Biochemist: What surface of the target does the binder cover?

Structural biologist: A mostly helical face of an IclR family transcriptional regulator from Actinomycetes. A hydrophobic strip runs between an acidic edge and an arginine-rich edge, and the 88-residue minibinder covers it with its second and third helices.

Biochemist: Here is the target sequence: MLSPRGPGLRVAAMPYLEDLYEVTHQHVLLAIRDGAEAVLVERISGHSAVEVMYNIGGRLPLLTTGVGRVLLAHSDSQFQEKTVQHAEDPELRTDLANIRRQGVCIYRPGPPWPLVSVAAPIYDHASAVNGALSIIVPEPPAQNPRHLVGAVRMAARGISRSMRNPG

And the starting binder: MSRERLREVLEALQELYEEFQREARRSGDSSRPLSSFLLRALYLLSENLPSSDYSSYVSEFEAIDEDADNAVDEIEDVLERFERRISR

Folding the sequences together gives this model.
């Protein structure tokens, strides 16, 4: 059984991250939740105008990254409610519900960050979400970010299957 | 969308499918190569077809269970449906 924590997840995820890179040539990120932040576990750097400034082992905010919002949307209800109340963002609760319903997050942080993130949750063998992956493209994107949704969700599904059935 | 463009997309999908078959034979396990095919097919369709056209194919491919015994048959059914659209 692969560990749902960084090293086991990274091994299971790598072939799918490589698939995403091979078809998109964009930045691909894999992150796990650690308390109130996400930790970057793996990164494949794309041929993109936007730079991803997070290093492996570095921490990513939950509110302002695509992987972070995916992890937040699947966190325990007490943590989510506290975070929503503190954020003072009337749309955040709805956005998190949509992420859970759609299985994907398309997130634009806005100026000064010229990027769009497309992220999806990774489920472990107990159906818990402790990991997320994303593709990062420039804003304005050369292609409609919705075109990435299918590939990103399929990669996340493949990783989740691999976590349930290590072989 | 011209029939010639649709044929190019179908040919690209068929090449992806052939690559999947080669990888599945090599590995002795079809689930990982099938996931790779589905991921790549969804991207190819999304990039090359208008959303009104590709959403149904995307839905059909996303519904395929990589671990199901009939997964390959379901993929072939989707490809056959695409081909029939071009031939009319």
């Amino acid at each position: 059984m692969l560990s749902p924590r960084g090293p086991g997840l990274r091994v299971a995820a790598m072939p799918y991250l490589e698939d995403l890179y091979e078809v998109t040539h964009q930045h691909v990120l894999l992150a796990i939740r650690d308390g109130a932040e996400a930790v970057l576990v793996e990164r494949i750097s794309g041929h993109s105008a936007v730079e991803v400034m997070y290093n492996i082992g570095g921490r990513l905010p939950l509110l302002t990254t695509g992987v972070g919002r995916v992890l937040l949307a699947h966190s325990d209800s007490q943590f989510q409610e506290k975070t929503v109340q503190h954020a003072e963002d009337p749309e955040l609760r709805t956005d998190l519900a949509n992420i859970r319903r759609q299985g994907v997050c398309i997130y634009r942080p806005g100026p000064p960050w010229p990027l769009v993130s497309v992220a999806a949750p990774i489920y472990d063998h107990a159906s818990a979400v402790n990991g997320a992956l994303s593709i990062i493209v420039p804003e304005p994107p050369a292609q409609n970010p919705r075109h990435l949704v299918g590939a990103v969700r399929m990669a996340a599904r493949g990783i989740s299957r691999s976590m349930r059935n290590p072989g | 969308m011209s029939r010639e463009r649709l044929r190019e997309v179908l040919e690209a999908l068929q090449e992806l499918y052939e690559e999947f078959q080669r990888e599945a034979r090599r590995s002795g396990d079809s689930s990982r190569p099938l996931s790779s095919f589905l991921l790549r097919a969804l991207y190819l369709l999304s990039e090359n077809l208008p959303s009104s056209d590709y959403s149904s194919y995307v839905s059909e491919f996303e519904a395929i269970d990589e671990d199901a015994d009939n997964a390959v048959d379901e993929i072939e059914d989707v490809l056959e449906r695409f081909e029939r659209r071009i031939s009319r």

What kind of evidence do we have?

Structural biologist: Every structure and outcome here is a computed prediction, untested by experiment.

Biochemist: What happens with R32W, L39W and L42Y in the binder's second helix?

Structural biologist: R32 touches target P15 and Y16 and pairs with D19. L39 nestles among target D19, L20, A151, M154 and A155, while L42 rests on G150 and M154. The design is predicted to bind much more weakly, with no reliable placement. Three aromatic rings probably overcrowd this close-fitting face.

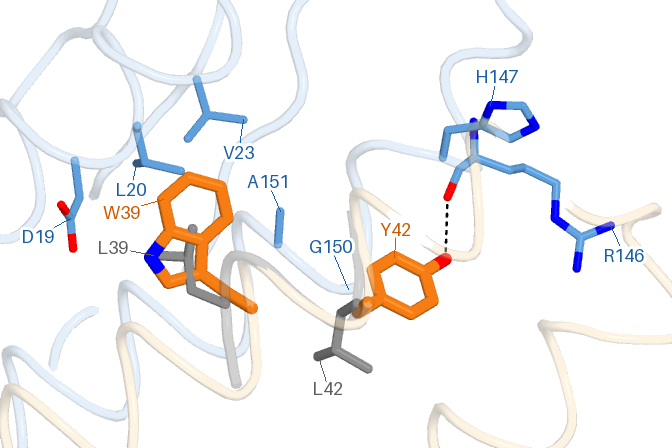
L39W and L42Y near target D19, L20, G150 and A151, with old side chains gray, new ones orange and target residues blue. These views use one predicted model apiece and draw its polar contacts as dashes; only those that persist from model to model count as bonds in the text.

Biochemist: And S31D with R40D?

Structural biologist: S31 grazes target R161, and R40 forms salt bridges with target D19 and E22 while touching V23. Predicted binding is far weaker, and the geometry is uncertain. An aspartate facing two acidic residues likely turns attraction into repulsion.

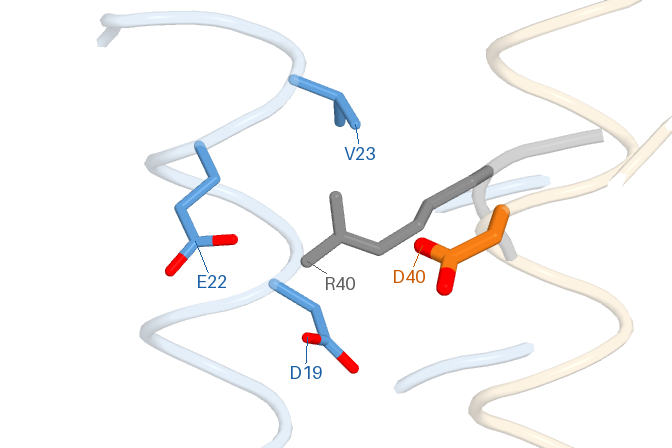
R40D laid onto the starting pose, beside target D19, E22 and V23.

Biochemist: What about L39K with E62S?

Structural biologist: L39 occupies the hydrophobic center. E62, on the third helix, pairs with target R153 and bonds through its backbone to R157. Predicted affinity decreases sharply, leaving no dependable complex. Burying a lysine's charge is a plausible cause, though the substitutions aren't separated.

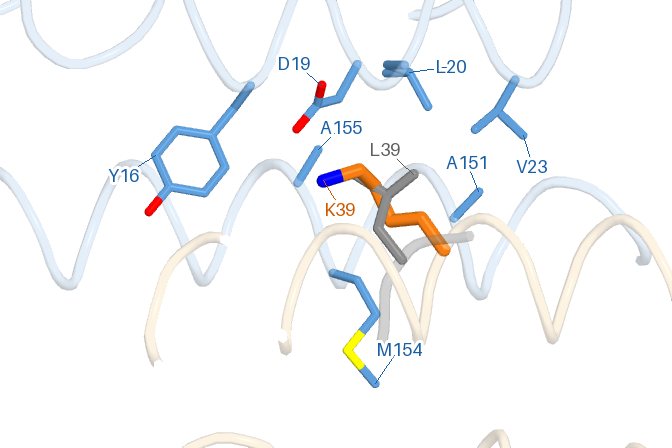
L39K among target L20, A151, M154 and A155.

Biochemist: How do R25A, S31A and R85F fare?

Structural biologist: R25 and R85, on the first and fourth helices, make no lasting target contact, and S31 only brushes target R161. Predicted binding is essentially unchanged, so the starting design remains the current lead. The replacements are equally uninvolved, which probably explains the tolerance.

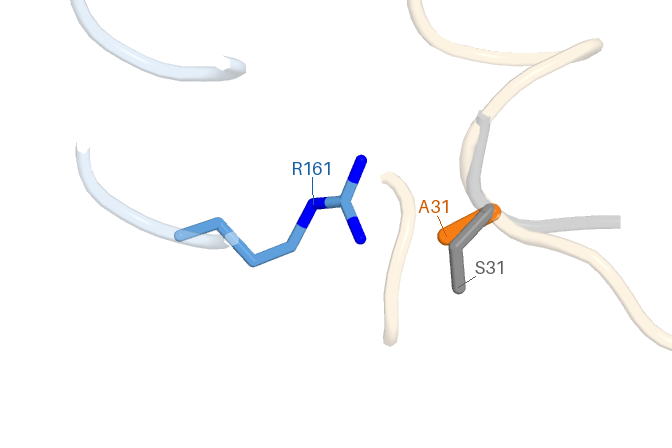
S31A beside target R161.

Biochemist: What do Y54R and E62F do in the third helix?

Structural biologist: Y54 lightly touches target H147, and E62 has its salt bridge to R153. Together the substitutions are predicted to weaken binding greatly. R54 still skims H147, F62 lies against target R153 and M154, and binder S46 loses its backbone hydrogen bond to H147. These modest changes don't establish why the loss is so large.

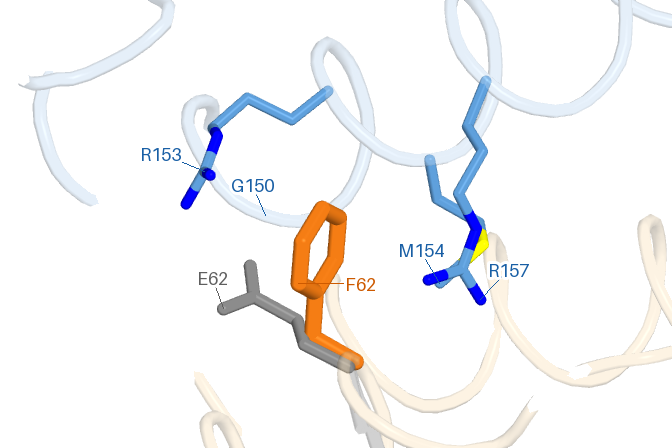
E62F with target G150, R153, M154 and R157.

Biochemist: And Y43R with I64E?

Structural biologist: Y43 covers target V23, T24 and L148 and hydrogen-bonds to Q143, while I64's backbone bonds to target R157. Predicted binding is much weaker. R43 shifts toward target E22, V23 and H25, and E64 pairs with R161. Binder R32, S36 and L38 also lose contacts, so removing the ring may unsettle the whole second helix.

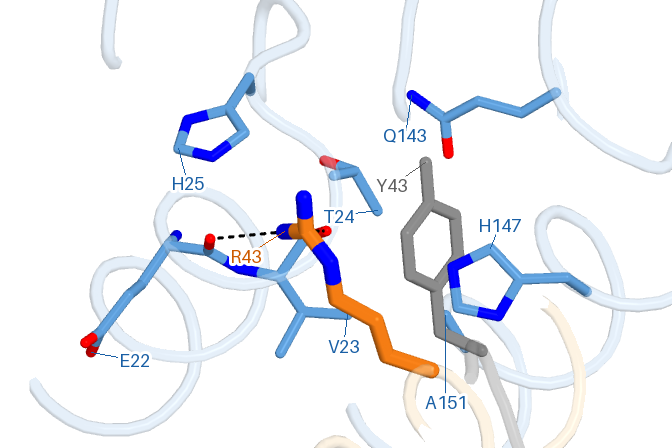
Y43R near target E22, V23, T24, H25 and Q143.

Biochemist: What about S31G, E47S and E62F together?

Structural biologist: S31 is peripheral, E47 touches target Q143 and hydrogen-bonds to H147, and E62 pairs with R153. Predicted affinity stays about level, and the current lead stands. S47 bonds to Q143, and F62 again covers R153 and M154. Phenylalanine therefore seems acceptable here, which casts suspicion on Y54R in the earlier pair.

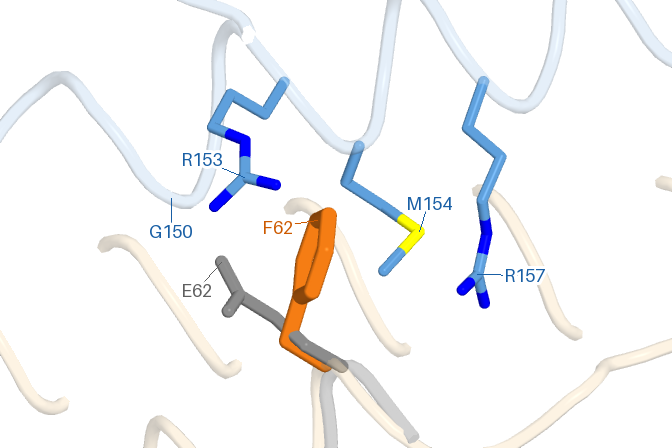
E62F beside target R153, M154 and R157.

Biochemist: And E47S with S51E?

Structural biologist: E47 contacts target Q143 and H147, while S51, early in the third helix, has no consistent partner. This design is predicted to bind more tightly and becomes the current lead, carrying both substitutions forward. E51 forms a salt bridge with target R146, and S47 bonds to H147 and, through its backbone, Q143. Binder Y43 gains contact with H147 and a bond to target V23's backbone, although S46 loses its bond to H147. The new charge pair may secure this end of the interface, but neither substitution is isolated.

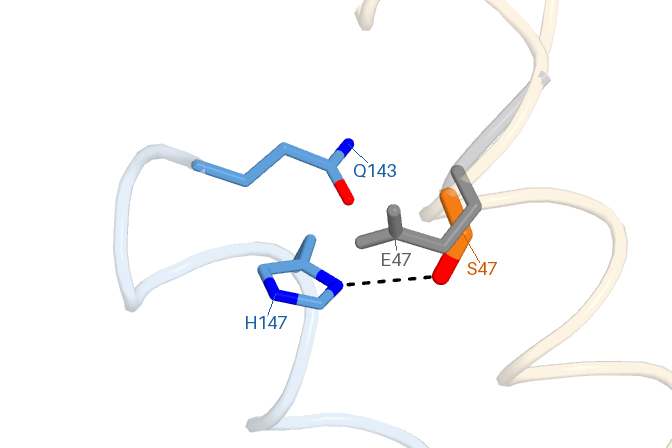
E47S with target Q143 and H147.

Biochemist: From there, what do L39K, Y43T and I64D do?

Structural biologist: L39 and Y43 cover the hydrophobic strip, and I64's backbone bonds to target R157. Predicted affinity decreases steeply, and no trustworthy arrangement emerges. A buried charge and the loss of a broad ring probably undermine the center together.

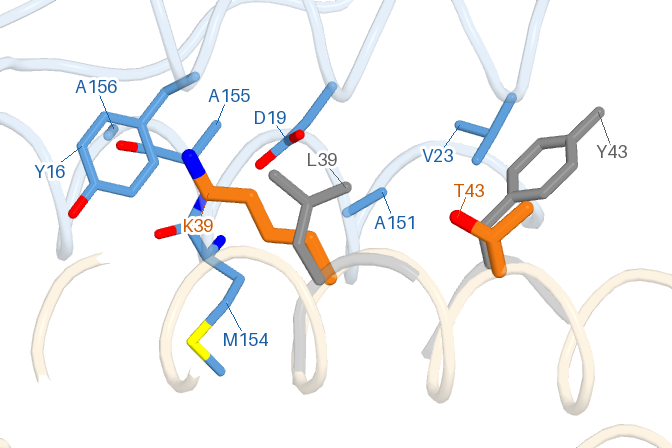
L39K and Y43T laid onto the current lead's pose, near target D19, V23, A151 and M154.

Biochemist: How about S46G with E62F?

Structural biologist: S46 rests against target H147, and E62 pairs with R153. Predicted binding is about the same, so neither is kept. G46 makes a backbone bond to H147, F62 spreads over target R153, M154 and R157, and binder S47 loses its bond to Q143. Added packing may roughly repay the missing salt bridge.

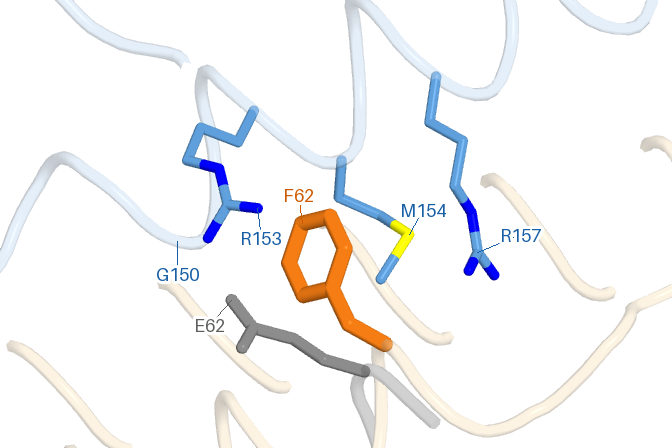
E62F among target G150, R153, M154 and R157.

Biochemist: What follows from L42Y, Y43F and S47L?

Structural biologist: L42 sits on target G150 and M154, Y43 bonds to V23's backbone amid its packing contacts, and S47 bonds to Q143 and H147. The design is predicted to bind far more weakly. Y42 adds a bond to G150's backbone, but F43 and L47 pack without hydrogen bonds, and binder L39 loses contact with M154. Lost polar contacts or crowding by the new tyrosine could be responsible.

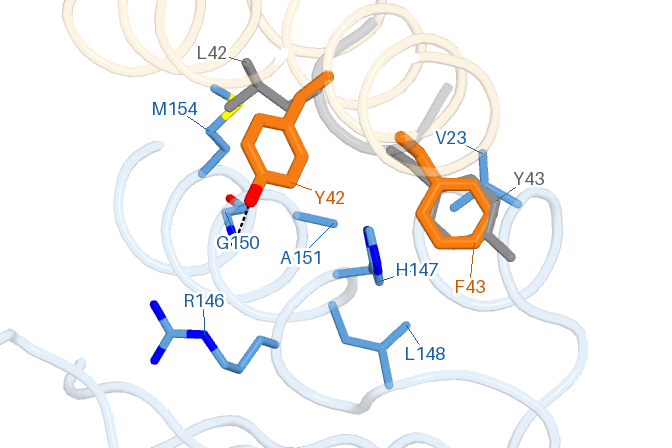
Y43F and L42Y near target V23, L148, G150, A151 and M154.

Biochemist: And R32D with L42F?

Structural biologist: R32 lies along target P15 and Y16 and pairs with D19, while L42 covers G150 and M154. Predicted binding is much weaker, with no credible docking geometry. Aspartate would likely repel D19, and a rigid ring may fit poorly so near the target's backbone at G150.

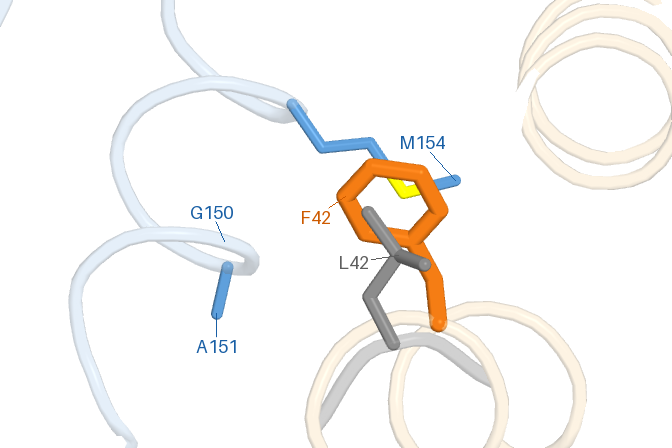
L42F beside target G150, A151 and M154.

Biochemist: What about R40Y, L42W and S46R?

Structural biologist: R40 pairs with target D19 and E22, L42 meets G150 and M154, and S46 touches H147. The combination is predicted to weaken binding severely, and the new contacts can't be assigned. I suspect both lost charge pairing and excess bulk. Every design with an aromatic at binder position 42 fares badly, though always with other substitutions present.

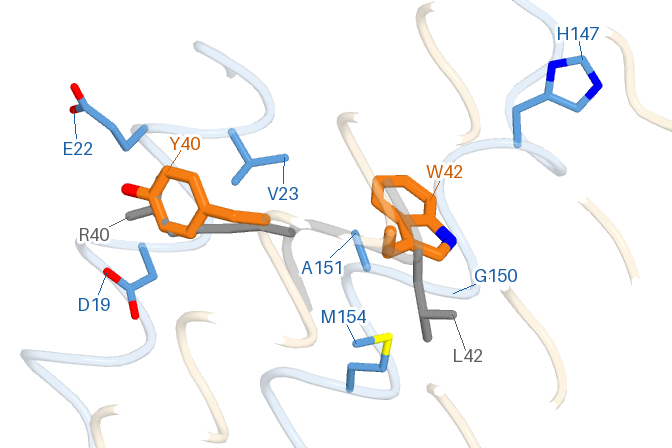
L42W and R40Y near target D19, E22, G150 and M154.

Biochemist: How do L39I and S47E compare with the current lead?

Structural biologist: L39 fills the central patch, and S47 bonds to target Q143 and H147. Predicted affinity hardly moves, so the current lead stays. I39 touches target Y16, D19, M154 and A155, and E47 bonds to Q143. Isoleucine apparently preserves the necessary size and hydrophobicity. Tolerance of the restored glutamate also hints that S51E mattered more in the earlier gain.

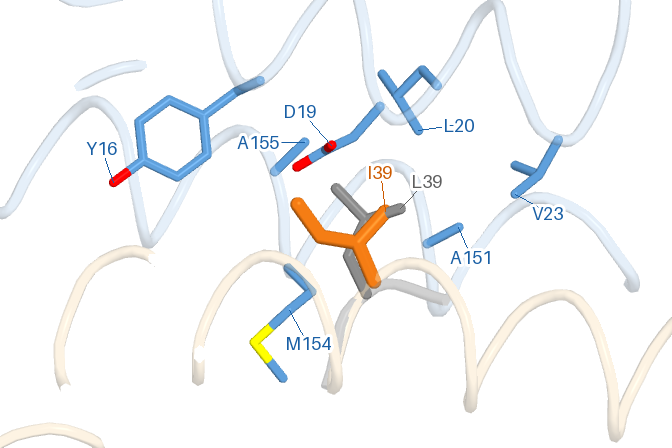
L39I among target Y16, D19, M154 and A155.

Biochemist: And L39A, R40L and S46P?

Structural biologist: L39 spans the center from target L20 to A155, R40 pairs with the acidic edge, and S46 touches H147. Predicted binding is weaker. A39 reaches only target M154 and A155, while L40 touches D19, L20 and V23 without salt bridges. P46 keeps contact with H147, although proline can strain a helix. New contacts, including binder L44 with target V23 and binder D65 with R161, may cushion the loss.

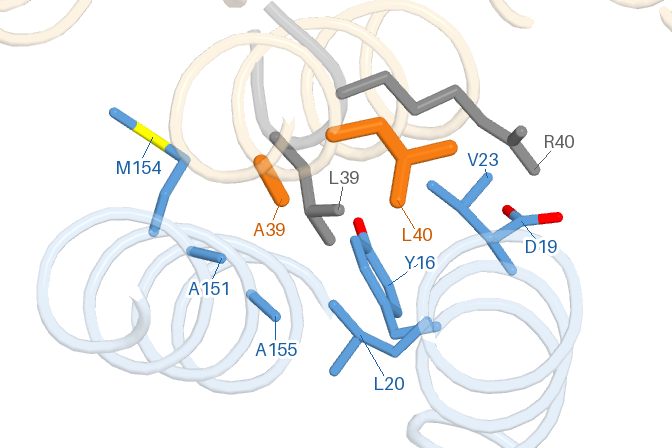
L39A and R40L near target D19, L20, V23, M154 and A155.

Biochemist: What happens with L39I, E62F and R81D?

Structural biologist: L39 sits in the center, E62 pairs with target R153, and R81, on the fourth helix, has no stable target contact. Predicted affinity increases, and all three substitutions join the current lead. I39 keeps leucine's partners, F62 covers target G150, R153, M154 and R157, and D81 stays out of the interface. Binder Y43 bonds to Q143 instead of V23, and S46 regains its backbone bond to H147. I39 and F62 may fit jointly around M154, but neither brings a gain in its earlier combinations, and D81 could contribute indirectly.

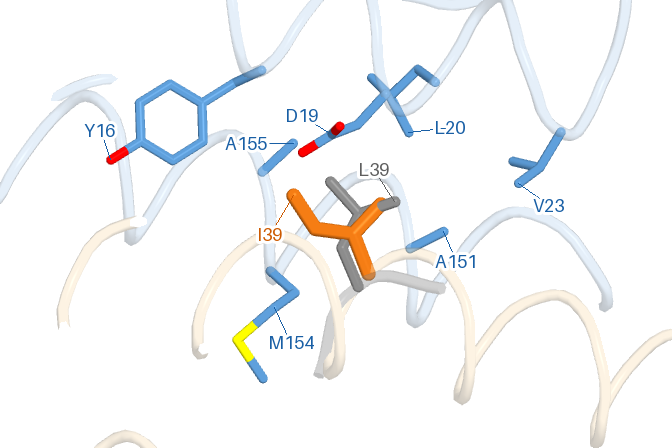
L39I with target D19, L20, A151, M154 and A155.

Biochemist: And Y43E with D65N?

Structural biologist: Y43 covers target V23, T24 and L148 and bonds to Q143. D65 now touches target M154 and forms salt bridges with R157 and R161. The design is predicted to bind much more weakly. E43 bonds to target H147 but abandons L148 and Q143, while N65 keeps M154 and makes a backbone bond to R161, without the salt bridges. Losing aromatic coverage and losing charge pairing could both matter.

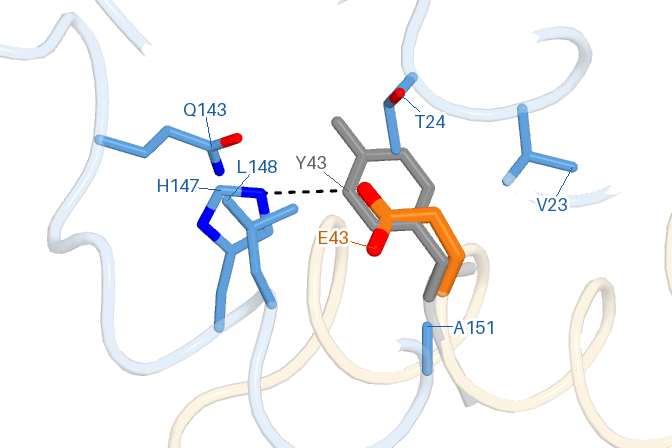
Y43E near target V23, T24, Q143, H147 and L148.

Biochemist: Which design comes out best overall?

Structural biologist: The one carrying L39I, E47S, S51E, E62F and R81D. It is predicted to bind more tightly than the start, with a confidently modelled interface. Its sequence is: MSRERLREVLEALQELYEEFQREARRSGDSSRPLSSFLIRALYLLSSNLPESDYSSYVSEFFAIDEDADNAVDEIEDVLEDFERRISR

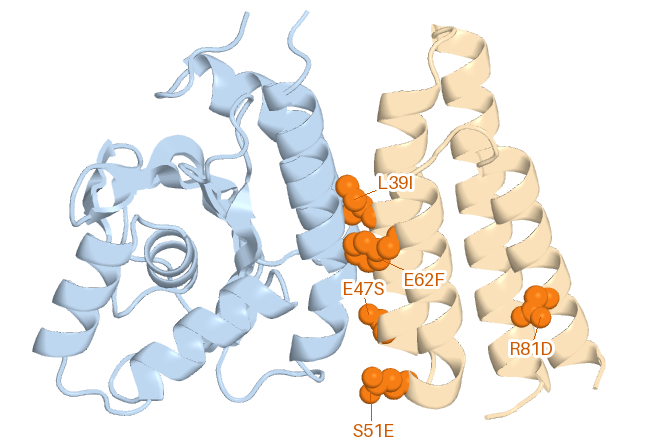
The final complex, with the target pale blue, the binder pale orange and side chains that differ from the start as orange spheres.

Biochemist: So what does this target want from a binder?

Structural biologist: The predictions favor a helix that fits the hydrophobic strip closely, with leucine or isoleucine at binder position 39, leucine at 42, and tyrosine at 43 for both packing and hydrogen bonding. Around that center they favor complementary charges: binder R32 and R40 toward the target's acidic D19 and E22 edge, and binder D65 and E66 toward its R157 and R161 edge. Glutamate at 51 may help, though its salt bridge to target R146 isn't evident in the final complex. Phenylalanine at 62 suits the surface around target M154 in some combinations, and position 47 accepts serine or glutamate.

They disfavor designs with lysine at 39, aromatics at 42, acids at 32 or 40, or a charged or small replacement for Y43. Because those substitutions all come in groups, the overall pattern is firmer than the verdict on any single residue.